Side-chain swaps in a minibinder against a HEPN domain-containing protein

The target was a HEPN domain-containing protein from Bradyrhizobium.

Target sequence: MVDDAELHIDKLAYAVALLEGAKRIHSSAPGEDISRIGIPFYLLIGFSIENGLKALLQFQGQHQRDVQRSHDLAGLLAITEGLRERLWPGAAKDVEHLSRYHKEYWFRYPESAATADVFKAESACMMVDHLLAHIAHLMATEKSSAI

Starting binder sequence: MSEPERYIESAKSAAEKLAENLLKKMSKDDPAYKKIRKGIKELDKLVKNYPEFSKALSKLLSDLLEQIRKNR

The two are predicted to dock like this:
Amino acid sequence: MVDDAELHIDKLAYAVALLEGAKRIHSSAPGEDISRIGIPFYLLIGFSIENGLKALLQFQGQHQRDVQRSHDLAGLLAITEGLRERLWPGAAKDVEHLSRYHKEYWFRYPESAATADVFKAESACMMVDHLLAHIAHLMATEKSSAI
Amino acid sequence: MSEPERYIESAKSAAEKLAENLLKKMSKDDPAYKKIRKGIKELDKLVKNYPEFSKALSKLLSDLLEQIRKNR
């Protein structure tokens, strides 16, 4: 058993910090046209989700290189244990929607980002707030997978 | 996006359950005990004011993660 318990907690804390960054972008320009600030916002949202899911997967003993290097948010969510059942029923669809853009690096380039069909910034923040809260709760109430 | 108000309620529930789990194991004299209790109360007050709710949730999650780290 490899017990690197501090790494998954640190990764989840990083996910919370990324979400905080996205929230600050949004709050600095409420109602601002998404085409001006949306690219950095959705980059942070995507990486917040990615790091939160990877934190849980590490907690559950899934350390494989292809998992740790993945940007496929829908794929990462699908291999978690116990998380989907805790989430609001529409969450998997919202993660899958963002995953299509995130895994293809759409938010790295302005020309592709300008055509992305994304959520309202506030709604995206709400979804990730809820995702990270459930991940944190699961990690605190479940035993780290050494079995 | 589906029903964002439902995300707020679900996030609050998860954070409160996590907080109560940690508080059961803590002395009421621990400075972190009062900080976490205050965070829960702030979430309750702010459930209909999302920008402030979101800020309070980030603060509470950070405090809870720090407490989890200390407990390990």

All structures and binding outcomes described here were predicted by computer rather than measured.

1. The first step was I68L, in helix 3 of the binder, where Ile68 lay against target Ile9. Predicted binding was essentially unchanged, and the starting design remained the parent, the design on which the next swap was made. Leu68 touched target Ala140 instead, apparently trading one nonpolar contact for another of similar worth.

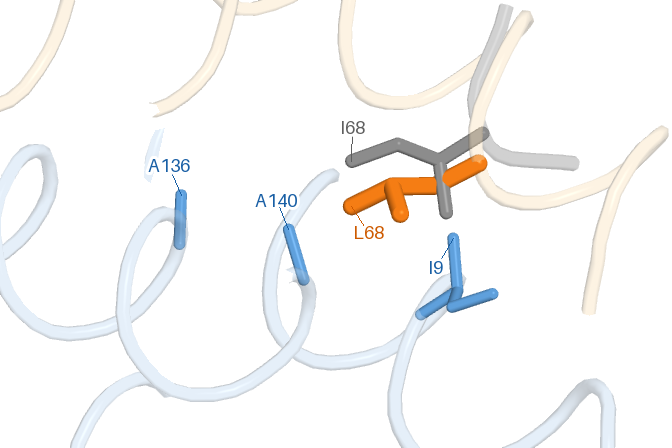
I68L near target Ile9, Ala136 and Ala140, with the old side chain in gray, the new one in orange and target residues in blue. Only one of the repeated predictions is pictured each time, with dashes for its possible hydrogen bonds; the text follows the consensus of the predictions, so the two can differ.

2. S54Q replaced a helix 3 serine that hydrogen-bonded to target Lys23 and Asp129, with its backbone also bonding to Lys23. The variant was predicted to bind far more weakly and was dropped. It could not be placed reliably on the target; glutamine may be too long to fit where the short hydroxyl side chain linked two charged residues.

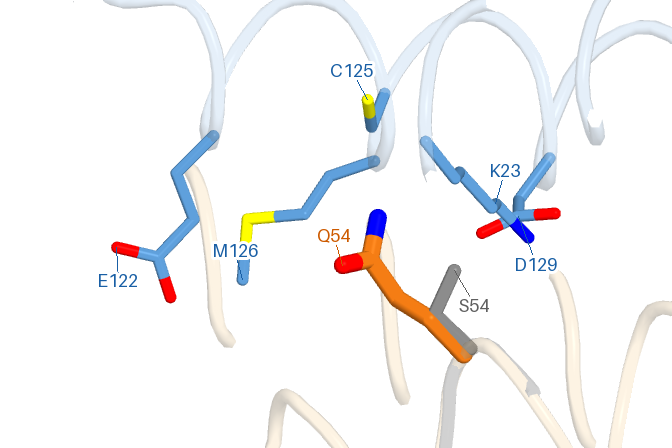
S54Q with target Lys23, Met126 and Asp129.

3. R6W/L61Y/R72V altered binder residues that touched target Trp88, Ala133 and Ala5, respectively. The calculation strongly disfavored the combination, and the parent stayed. With no dependable bound structure, the cause was uncertain, although crowding of the larger Tyr61 against the target helix was one possibility.

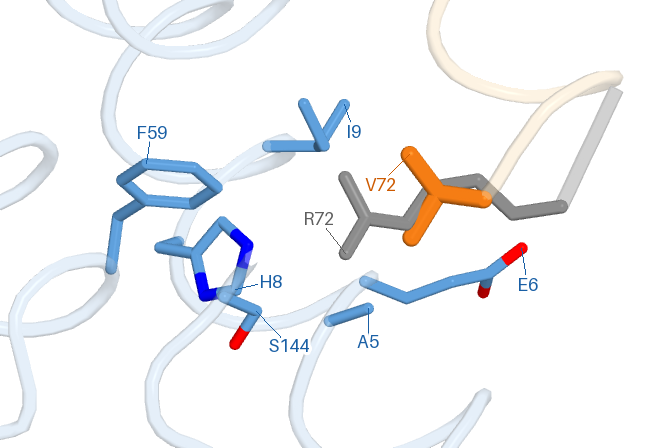
R72V with target Ala5, Glu6 and Ile9.

4. S2Q/P4F/R6F changed the binder's N-terminal end, where Ser2 grazed target Gly90 and Asp94, Pro4 rested on Met126, and Arg6 on Trp88. Predicted binding was reduced, and the swaps were discarded. Gln2 found no consistent partner, Phe4 touched target Glu122 and Met126, and Phe6 stayed on Trp88. Both rings thus reached the target, and the contacts did not explain the decline.

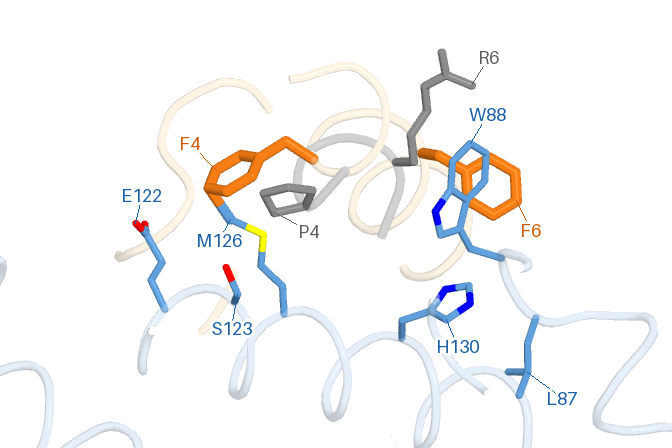
P4F and R6F with target Trp88, Glu122 and Met126.

5. Y50Q exchanged a helix 3 tyrosine that lay against target Glu122 and Met126 and hydrogen-bonded to Asp129 and the Met126 backbone. The variant was predicted to bind more tightly and became the parent. Gln50 only brushed Glu122 and Met126, but binder Phe53 now met target Met126, and binder Ser2 met Trp88. Removing the ring may have let the surrounding residues settle more closely, outweighing the lost hydrogen bonds.

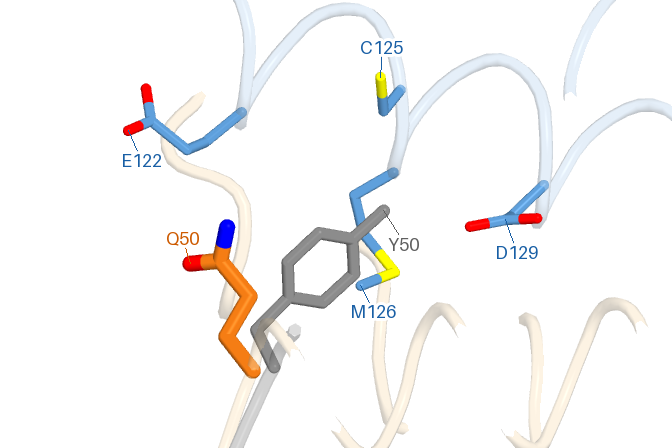
Y50Q with target Glu122, Met126 and Asp129.

6. The next step, L57Y, concerned a helix 3 leucine in contact with target Asp129. This swap was expected to hurt binding severely and was not kept. No trustworthy binding arrangement emerged. The longer, rigid tyrosine probably lacked room beside Asp129, which was also a partner of binder Ser54.

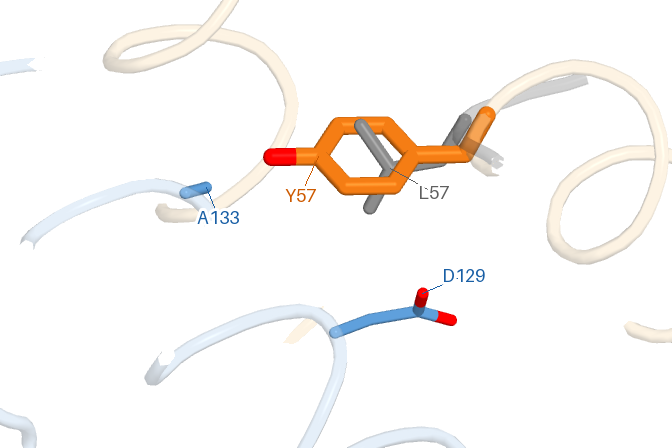
L57Y with target Asp129 and Ala133.

7. A11N put an amide in helix 1, where the methyl group of Ala11 sat against target His130. Predicted binding fell sharply, leaving the parent in place. The variant had no well-defined position on the target, which suggested that the helices approached too closely here for a larger, polar side chain.

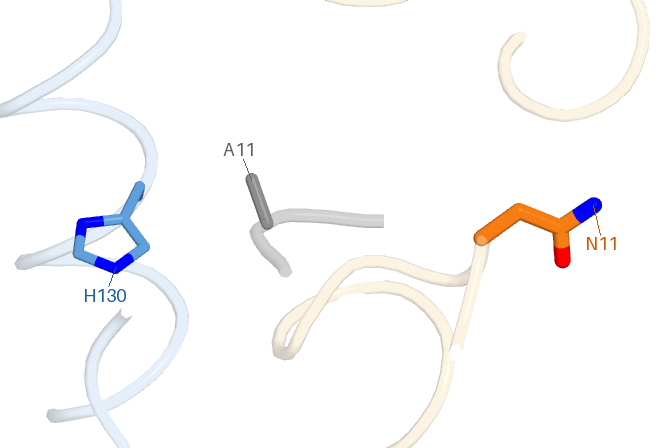
A11N beside target His130, with the variant laid onto the parent's pose.

8. R6E reversed the charge of a helix 1 residue that leaned on target Trp88. The calculation favored the swap, and it was carried forward with Y50Q. Glu6 kept the Trp88 contact, while binder Glu3 gained a salt bridge to target Lys120 and binder Pro4 reached Glu122. The benefit may therefore have been indirect, arising from a small adjustment of the binder's N-terminal end.

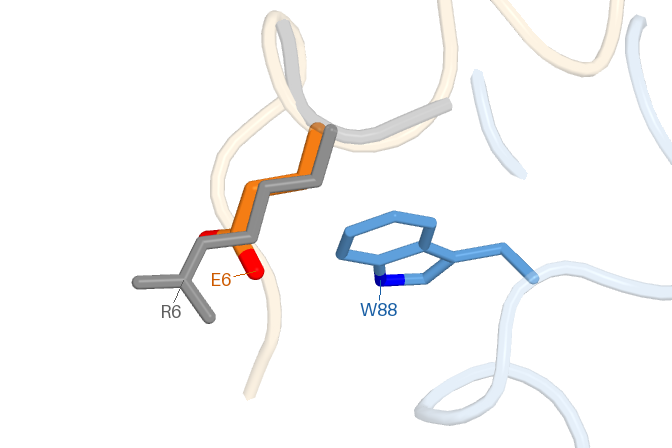
R6E beside target Trp88.

9. S10L/A11Q/S58R replaced Ser10, which hydrogen-bonded to target His134, Ala11, which touched target His130, and Ser58, which hydrogen-bonded to target Lys23. The design was predicted to bind much more weakly and was set aside. Its contacts could not be established. Every swap enlarged a small interface residue, and although Gln11 recalled the asparagine of step 7, none could be blamed individually.

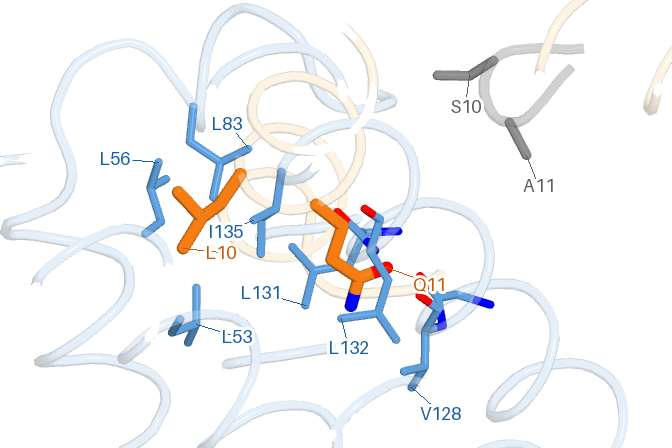
S10L and A11Q, with the variant laid onto the parent's pose and target Met127, Leu131 and Ile135 among the residues drawn.

10. A11N was then made on the parent carrying Glu6, in which Ala11 still rested against target His130. Once more the swap was heavily disfavored by the calculation and was not retained. The binder again lacked a reliable placement, consistent with a local shortage of space that the change at position 6 had not relieved.

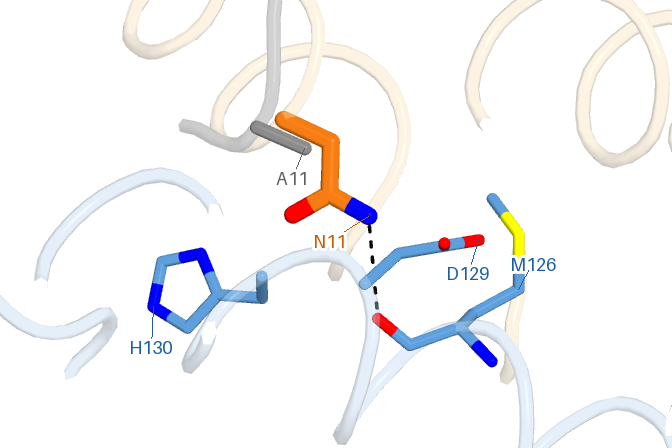
A11N with target Met126, Asp129 and His130.

11. L18A/N21Y/S62N involved helices 1 and 3. Binder Leu18 had contacted target Ala136 and His137, whereas Asn21 only skimmed target Ala140 and Thr141, and Ser62 scarcely reached target Val16. Predicted binding improved, and all three swaps entered the parent. Ala18 retained His137, Tyr21 lay across Ala140 and Thr141, and Asn62 hydrogen-bonded to target Glu20. Binder Leu22, Ser58 and Leu61 also gained contacts with target Ala140, Glu20 and Val16, respectively. Both helices seemed to fit more snugly, though the share of each swap was unknown.

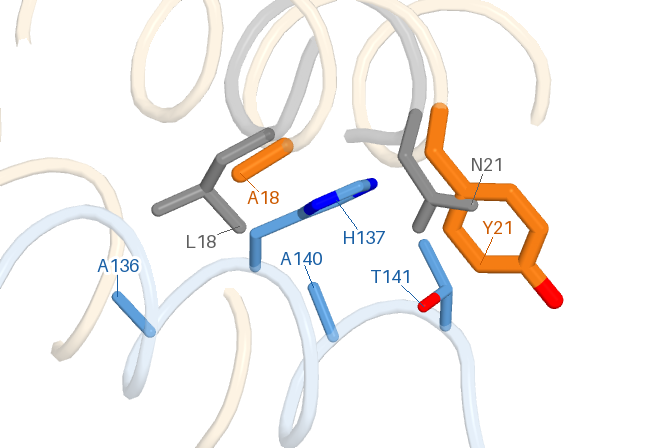
L18A and N21Y with target Ala136, His137, Ala140 and Thr141.

12. E6K restored a positive charge where Glu6 lay against target Trp88. The calculation showed no clear preference, so Glu6 stayed. Lys6 also touched Trp88, while the salt bridge from binder Glu3 to target Lys120 disappeared. Neither that bridge nor a negative charge at position 6 therefore appeared necessary, leaving the gain in step 8 without a firm explanation.

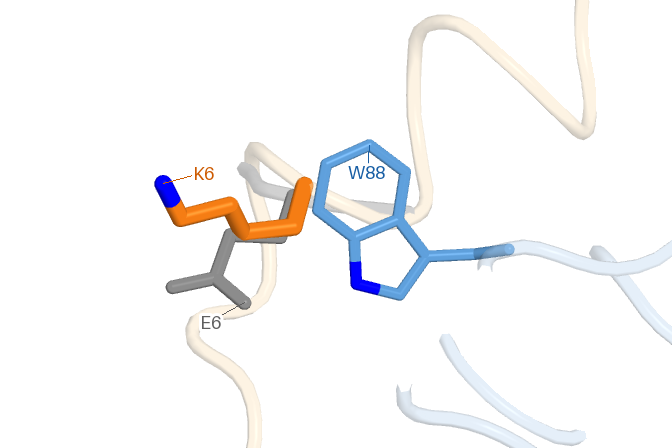
E6K beside target Trp88.

13. L61W enlarged a helix 3 residue nestled among target Val16, Leu132 and Ala133. Predicted binding was greatly reduced, and leucine was retained. Trp61 kept those partners, added target Ala136 and hydrogen-bonded to Asp129, while binder Leu65 reached Val16. However, binder Leu22 lost target Ala140, and Ser58 and Asn62 lost their contact and hydrogen bond, respectively, with target Glu20. The indole probably acted as a wedge, gaining local contacts at the expense of the wider fit.

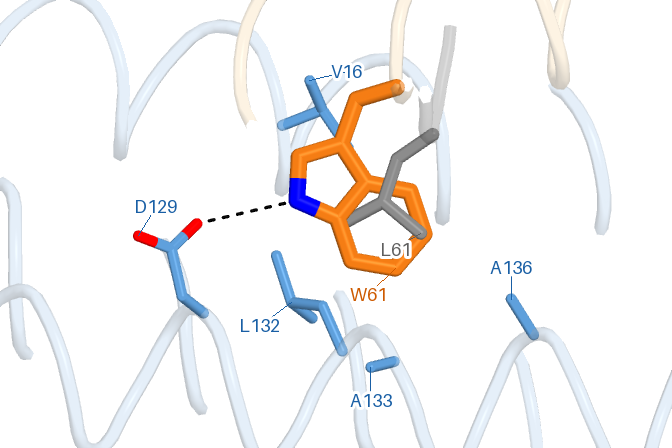
L61W with target Val16, Asp129, Leu132, Ala133 and Ala136.

14. Y7S shortened a helix 1 tyrosine that contacted target Trp88, Ala91, Met126, Met127 and His130 and hydrogen-bonded to Asp94. The variant was predicted to bind far more weakly and was rejected. Ser7 made only glancing contact with Met126 and His130, and binder Met1, Ser2 and Glu3 lost interactions with target Asp94, Ser123 and Lys120, respectively. The tyrosine seemed both to fill a largely nonpolar pocket and to steady the neighboring N terminus.

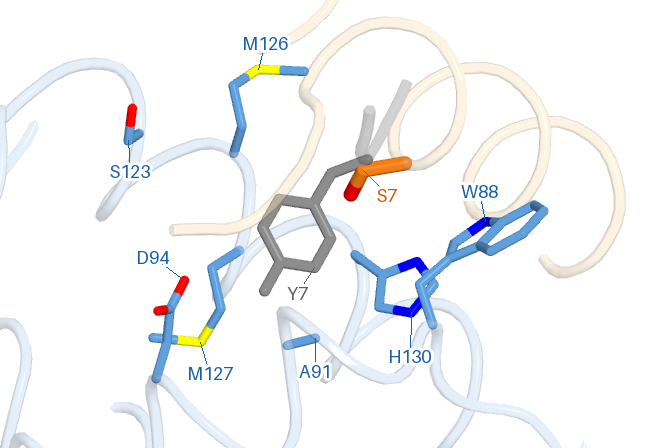
Y7S with target Trp88, Asp94, Met126, Met127 and His130.

15. S10A/L22Y/S54T changed Ser10, hydrogen-bonded to target His134, Leu22, resting on target Ala140, and Ser54, bonded to target Lys23 and Asp129. Together the swaps were expected to hurt binding greatly, and none was kept. Ala10 touched target Trp88 and His130 but no longer bonded to His134, whereas Tyr22 and Thr54 kept their predecessors' partners. Binder Tyr21 gained a bond to the backbone of target Ala140 and Leu65 reached target Val16, but binder Ser2, Pro4 and Ile68 lost interactions with target Asp94, Met126 and Ala140, respectively. Loss of the His134 bonds was a plausible cause, though it was not tested alone.

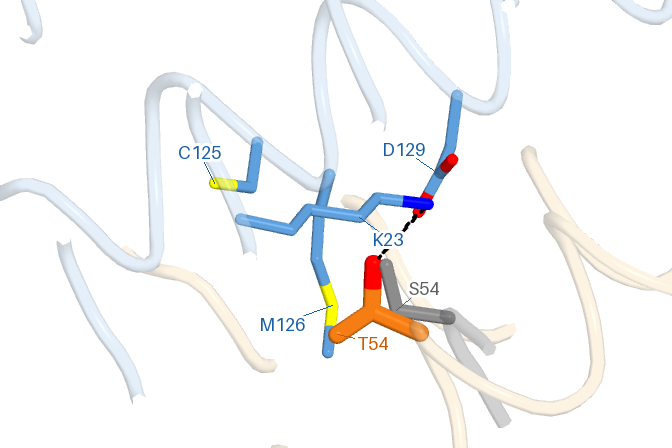
S54T with target Lys23, Met126 and Asp129.

16. K17F placed an aromatic ring in helix 1, where Lys17 ran alongside target His137. Predicted binding stayed about level, and the parent was kept. Phe17 touched the same histidine, suggesting that either a ring or the hydrocarbon stem of lysine could supply this contact.

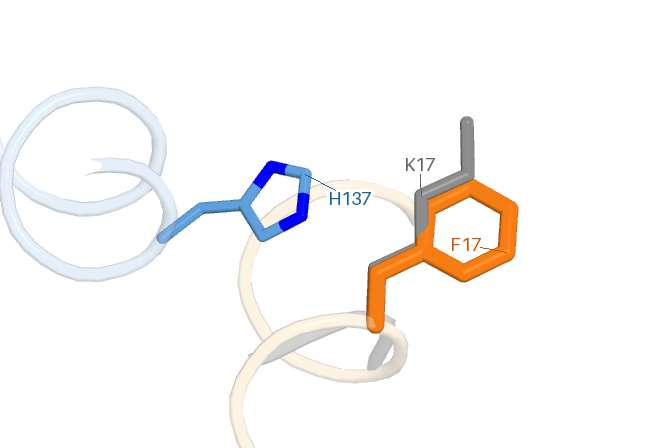
K17F beside target His137.

The best design was the one reached in step 11, carrying R6E/L18A/N21Y/Y50Q/S62N. It was predicted to bind far more tightly than the starting design, and its interface was modelled with confidence.

Final binder sequence: MSEPEEYIESAKSAAEKAAEYLLKKMSKDDPAYKKIRKGIKELDKLVKNQPEFSKALSKLLNDLLEQIRKNR

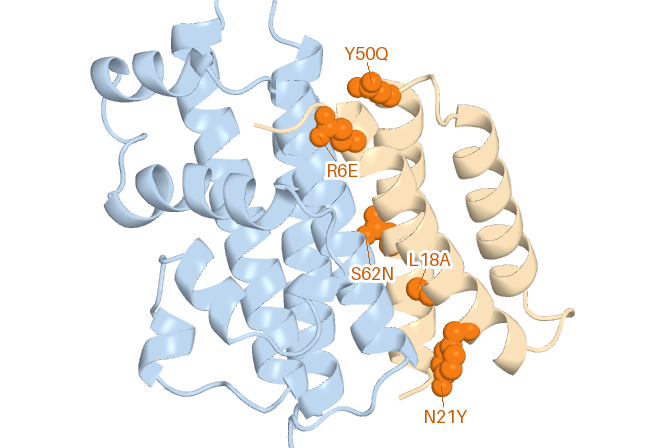
The final complex, with the target in pale blue, the binder in pale orange and the side chains that differ from the start as orange spheres.

The predictions favored a binder with two helices set closely against this target. On helix 1, they called for a large side chain such as tyrosine at position 7, filling the pocket around target Trp88, Met126 and His130 and bonding to Asp94, and a small one such as alanine at position 11, facing His130. Binder Ser10 probably mattered for its bonds to target His134. On helix 3, they favored a short hydrogen-bonding residue, serine, at position 54, next to target Lys23 and Asp129, and medium-sized aliphatic leucines at positions 57 and 61. Glutamine was preferred to tyrosine at position 50. Binder Ala18, Tyr21 and Asn62 were favored as a group, extending contact toward target Ala140, Thr141 and Glu20.

Position 6 accepted glutamate or lysine, and positions 17 and 68 each tolerated the alternative tried. The calculations argued chiefly against removing the Tyr7 ring and against adding bulk at binder positions 11, 54, 57 and 61, even where a larger residue made new contacts of its own.